Engineer: How does a binder grip a mostly helical surface where aromatic and aliphatic side chains lie among acids, amides and lysines? It has to cover the greasy parts without stranding the polar ones. The target is a cyclic-phosphate processing receiver domain-containing protein from Aliarcobacter.

Target sequence: MKNKLYLDDVRKLPDDSYFLVRSYEEAVNHVKENGIPSFISFDHDLGLDENNQLAKTGFDFAKWLVEMDIDNIFLFPKNFSFYVHSSNSVGKENIHSYLTNYLKFKNTK

Starting minibinder, 74 residues: MEEREIERIIEILEELYKDAKKEFLFYLNIYNEMVQNNSDPEEIEMAERKLRELDRILEEIWKMMQELRERREQ

In silico complex, binder last:
């Protein structure tokens, strides 16, 4: 049973323990069907969409997850953790600090 | 309470929730920026207190909406 999500538009999976999604939309649909997985590895840059425009990013997905958790629609599991495998240093920092700070806040009532 | 009245109250609560969520996300961004910049710990604590206040407000509104939605379905 795969409880780890790998979001990347081009890379091969690092191993077969991950469920692969190739876009923001695929990641969102996976969560809608299965809930938030216990582990997500994010890329930031997800290429171009079907209209040849910049696709929504891994940061857009991280923001969507936070909104789902705020609204009690899909909750972060209590053992949730993540990694950001992006080579885009700005995007990596944005995703990492956004999720880290939100999760720290929610865990320190 | 009439179903029509319940629907109107839910709509008001949804508007209040939307406004509180917008404010929560605004302060979450400020908090993130302060932590990244190693701002004064007292300023970070003030931002955390604001976030906790807004989180509590969001939770209370959400609970009221859920109770009314359940009541509507009866």

Analyst: Every structure and outcome here is computed rather than measured, with effects on binding judged from predicted complexes and their interfaces. Each trial changes the running best and is compared with it.

Engineer: Trial 1 is K21D, in the binder's first helix. The lysine lies against target E67, I70 and D71 and forms salt bridges with both acids.

Analyst: The change is predicted to be strongly deleterious, and no reliable bound arrangement emerges. Aspartate probably turns attraction to those acids into repulsion.

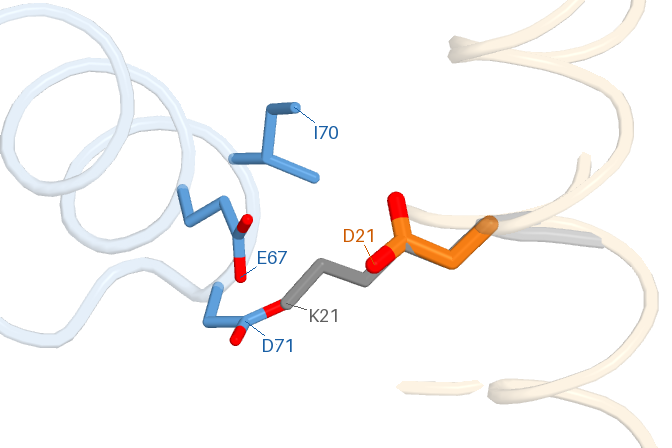
K21D laid onto the earlier pose near target E67, I70 and D71, with the old side chain gray, the new one orange and target residues blue. These views use one predicted model apiece and draw its polar contacts as dashes; the text counts only contacts that most of the models share.

Engineer: What about W62Y in the second helix, where tryptophan rests against target N72?

Analyst: It ranks about level, so W62 stays. Tyrosine also meets N72, suggesting that either ring can serve.

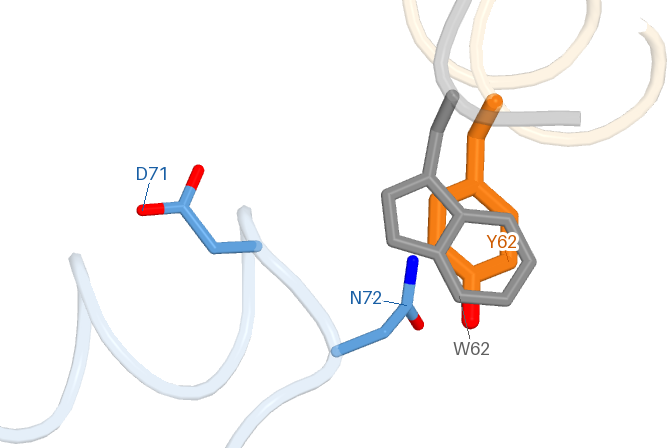
W62Y beside target D71 and N72.

Engineer: Trial 3 is N29Q, lengthening a first-helix amide that only grazes target Y98.

Analyst: The prediction is neutral, and N29 is kept. Glutamine makes no consistent target contact, so that light touch seems dispensable.

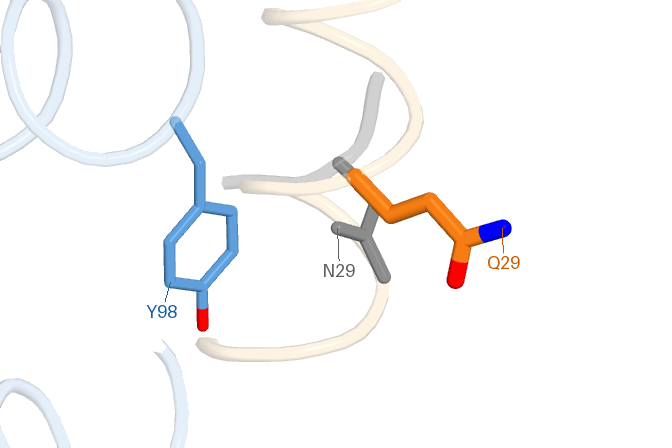
N29Q with target Y98.

Engineer: A turn further along, binder N32 hydrogen-bonds to target N101. What does N32H do?

Analyst: It ranks far lower. Histidine hydrogen-bonds to target N94 and lies against N94 and Y98, while binder L25 gains contact with target I70. These additions apparently cannot replace the bond to N101.

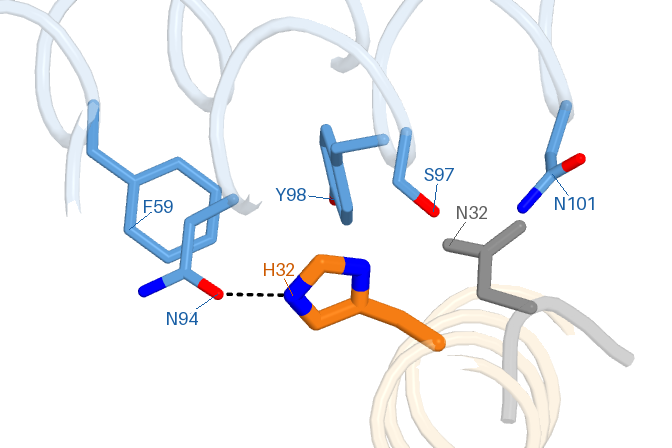
N32H with target N94, S97, Y98 and N101.

Engineer: Trial 5 is L28R. This first-helix leucine sits against target Y98 and Y102.

Analyst: That is predicted to be highly deleterious, and the binder cannot be placed with confidence. A long, charged side chain is probably hard to accommodate against those rings.

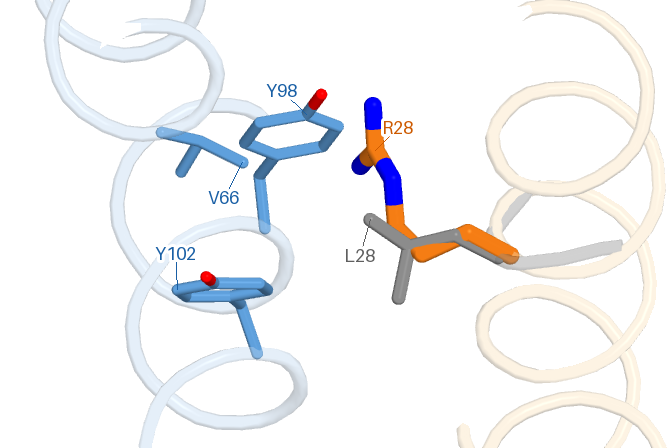
L28R laid onto the earlier pose near target V66, Y98 and Y102.

Engineer: And L28K, at the same pair of target tyrosines?

Analyst: It too ranks far lower, with no dependable pose. Both results suggest that this spot excludes water and makes a positive charge costly to bury.

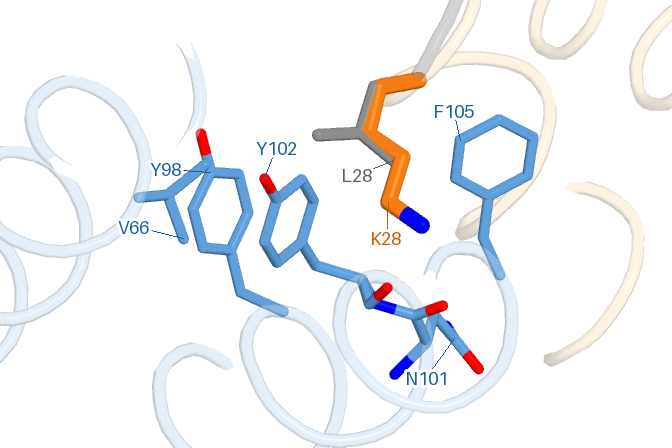
L28K laid onto the earlier pose near target Y98, N101, Y102 and F105.

Engineer: Trial 7 is L51A, in the second helix, where leucine touches target F105.

Analyst: It ranks higher and becomes the running best. Alanine still touches F105. Binder L28 now also reaches target N101 and F105, and binder L25 reaches target I70. Binder Y17 loses its hydrogen bond to target D71, and binder K21 its packing against target E67. The smaller side chain may let the first helix settle more closely around F105.

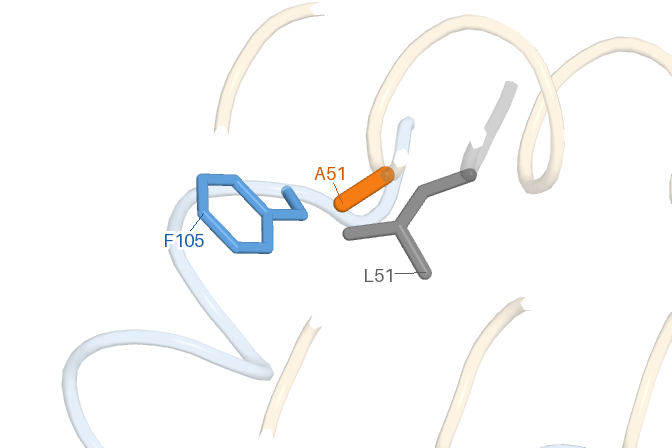
L51A beside target F105.

Engineer: With A51 carried forward, trial 8 is Y31K. This first-helix tyrosine leans on target N101 and F105 and hydrogen-bonds to K104.

Analyst: The predicted effect is strongly deleterious. Lysine only brushes N101. Binder L28 loses target Y98, and binder E48 loses its salt bridge to target K104, although binder R52 also escapes that lysine's like charge. Probably the ring's broad surface is missed, and a new positive charge suits K104 poorly.

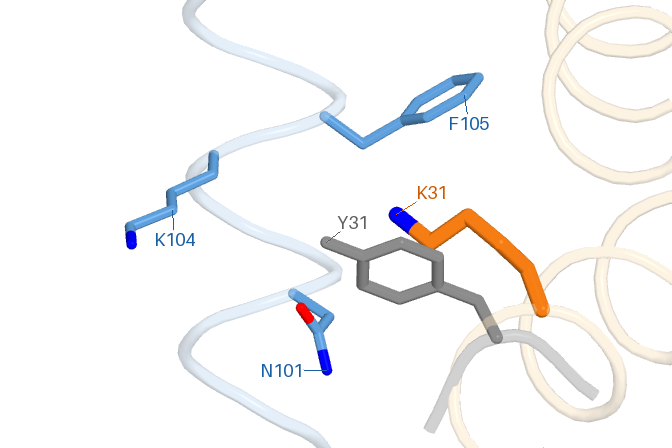
Y31K with target N101, K104 and F105.

Engineer: How does N29V fare, back at the asparagine that skims target Y98?

Analyst: It ranks much lower. Valine skims Y98 too, but binder Y31 loses its bond to target K104, and binder D55 its packing against target K106. Binder Y17 and L25 regain target D71 and E67, respectively. Since glutamine is tolerated, valine's branching near the backbone may disturb the helix, though the local contact does not explain the drop.

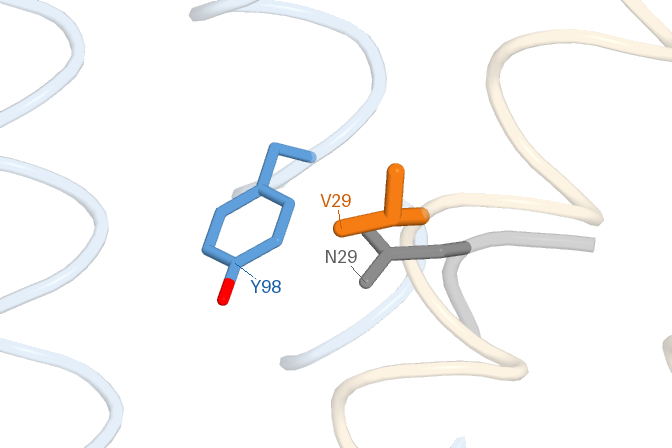
N29V with target Y98.

Engineer: Trial 10 is F24M. This first-helix ring nestles against target I70, Y102 and F105.

Analyst: Methionine is predicted to be deleterious. It keeps I70 and F105 but misses Y102, and binder L28 loses target Y98. Binder Y17 and K21 trade contacts with target I70 for ones with target D71 and E67. A flexible chain seems unable to fill the space as the ring does.

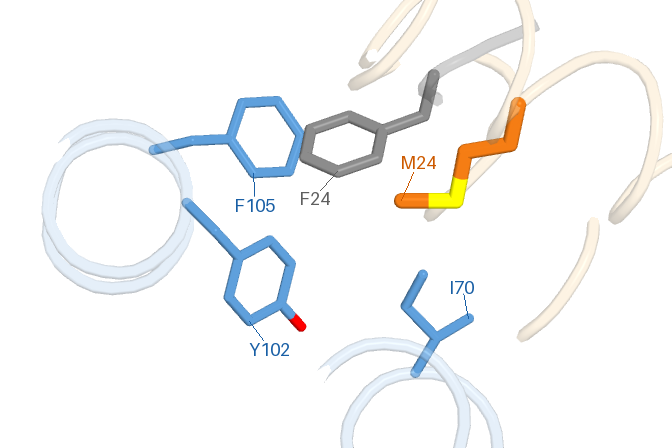
F24M with target I70, Y102 and F105.

Engineer: What of I9R, early in the first helix, where isoleucine has no lasting contact with the target?

Analyst: The ranking hardly moves, and I9 stays. Arginine finds no steady partner either, presumably because it lies outside the interface.

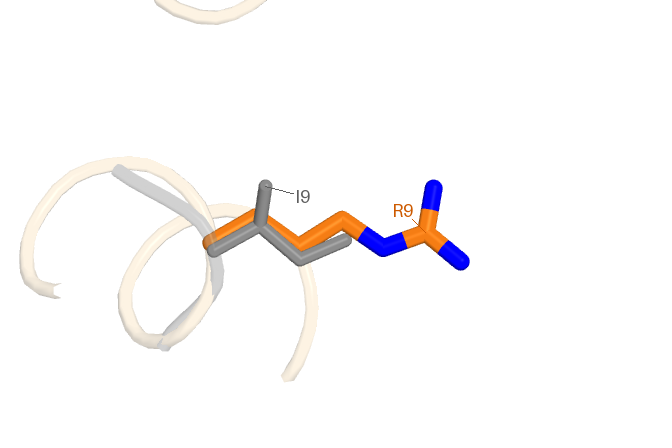
I9R, with no target residue near enough to be drawn.

Engineer: Trial 12, F24Y, adds a hydroxyl to the ring that meets target I70, Y102 and F105.

Analyst: This variant ranks far lower. Like methionine, tyrosine keeps I70 and F105 but loses Y102. Binder L28 loses target Y98 and N101, and binder Y31 its bond to target K104, while binder Y17 regains its bond to target D71. The hydroxyl may be too bulky or polar here, so both replacements point to a close fit for phenylalanine.

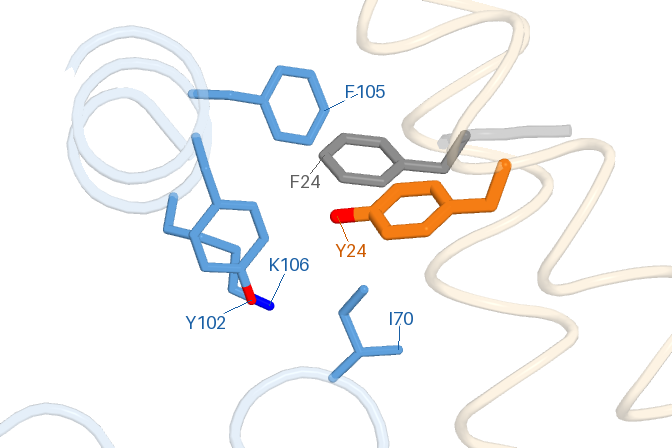
F24Y with target I70, Y102, F105 and K106.

Engineer: Next is N32E, putting an acid in place of the amide that hydrogen-bonds to target N101.

Analyst: It is predicted to be deleterious. Glutamate touches N101 without that bond. Binder K21 loses its salt bridge to target E67, and binder F24 and L28 lose target Y102 and Y98, respectively. New hydrogen bonds run from binder Y17 to target D71 and from binder R52 to the backbone of target F105. As with histidine, the missing N101 bond is a plausible cause.

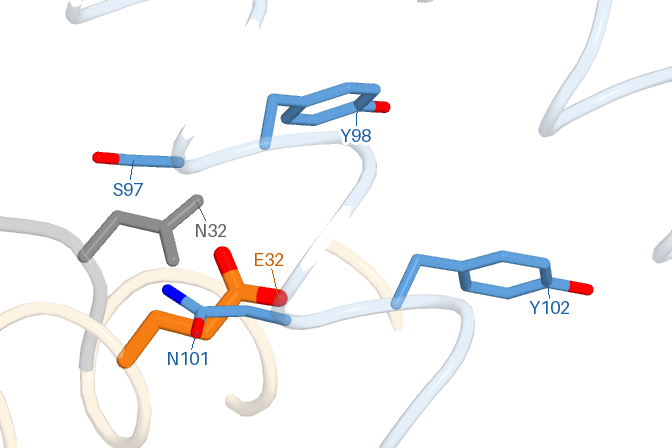
N32E with target S97, Y98, N101 and Y102.

Engineer: Trial 14 is L58E. This second-helix leucine makes only glancing contact with target I70.

Analyst: It ranks far lower and yields no trustworthy pose. So slight a contact does not explain that. Leucine may support the packing between the binder's helices, or the acid may sit too near the nonpolar patch.

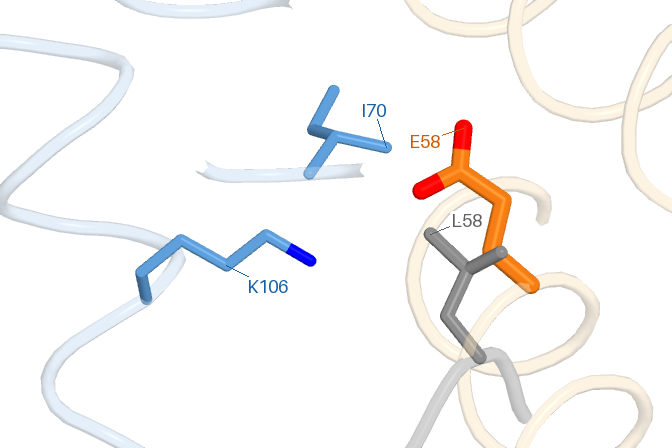
L58E laid onto the earlier pose near target I70 and K106.

Engineer: And D55M? This second-helix aspartate lies against target K106 and forms a salt bridge with it.

Analyst: The change is predicted to be beneficial and joins L51A in the running best. Methionine keeps contact with K106 and reaches target Y102. The salt bridge goes, as does the one from binder E48 to target K104. Covering more aromatic surface probably outweighs those ion pairs, which often contribute little when exposed to water.

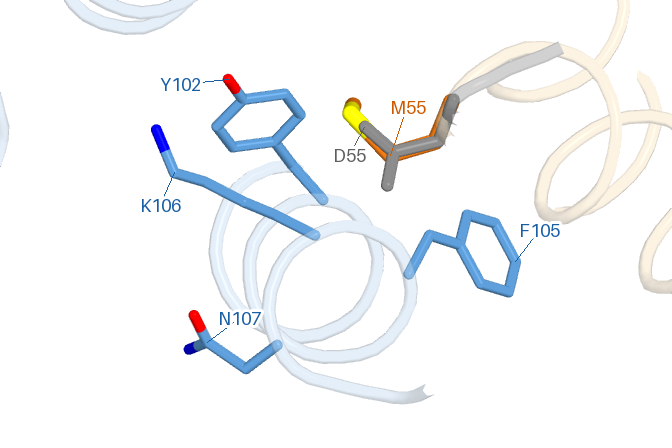
D55M with target Y102, F105, K106 and N107.

Engineer: Trial 16 is L25I, at a first-helix leucine that touches target I70.

Analyst: It comes out neutral in the prediction, so L25 remains. Isoleucine also touches I70, apparently offering much the same nonpolar surface.

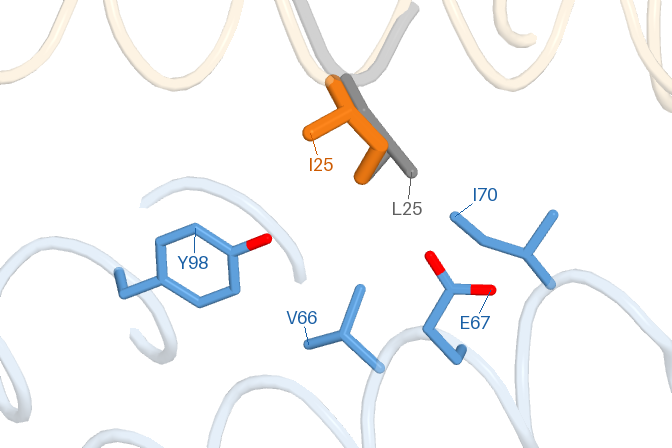
L25I with target V66, E67, I70 and Y98.

Engineer: Which design is best overall?

Analyst: L51A/D55M, which ranks far higher than the start and has a confidently predicted interface. Its sequence is: MEEREIERIIEILEELYKDAKKEFLFYLNIYNEMVQNNSDPEEIEMAERKARELMRILEEIWKMMQELRERREQ

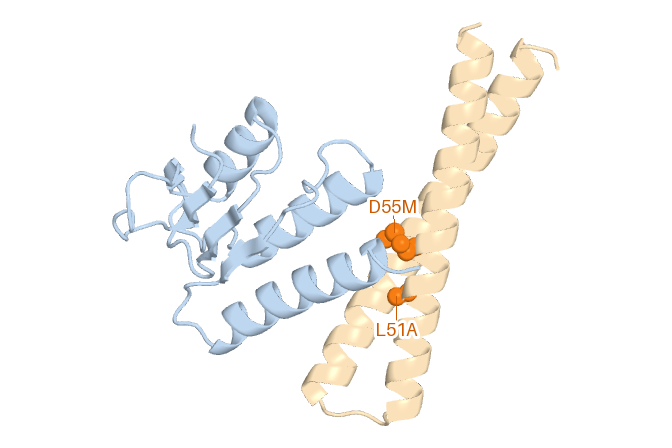
The whole final complex, with the target pale blue, the binder pale orange and the L51A/D55M side chains as orange spheres.

Engineer: So what does this target want from a binder?

Analyst: The predictions favor a well-fitted nonpolar cover over target I70, Y98, Y102 and F105. The binder's first helix supplies phenylalanine at 24 and leucine at 28, while the second does better with a small alanine at 51 and a methionine at 55. Around that center, they favor matched polar partners: binder K21 for target E67 and D71, binder Y31 for target K104, and binder N32 for target N101.

Binder positions 9, 25 and 62 tolerate the replacements tried. The predictions disfavor an acid at 21 or 58, a positive charge at 28 or 31, valine at 29, methionine or tyrosine at 24, and replacements at 32 that give up the hydrogen bond to target N101.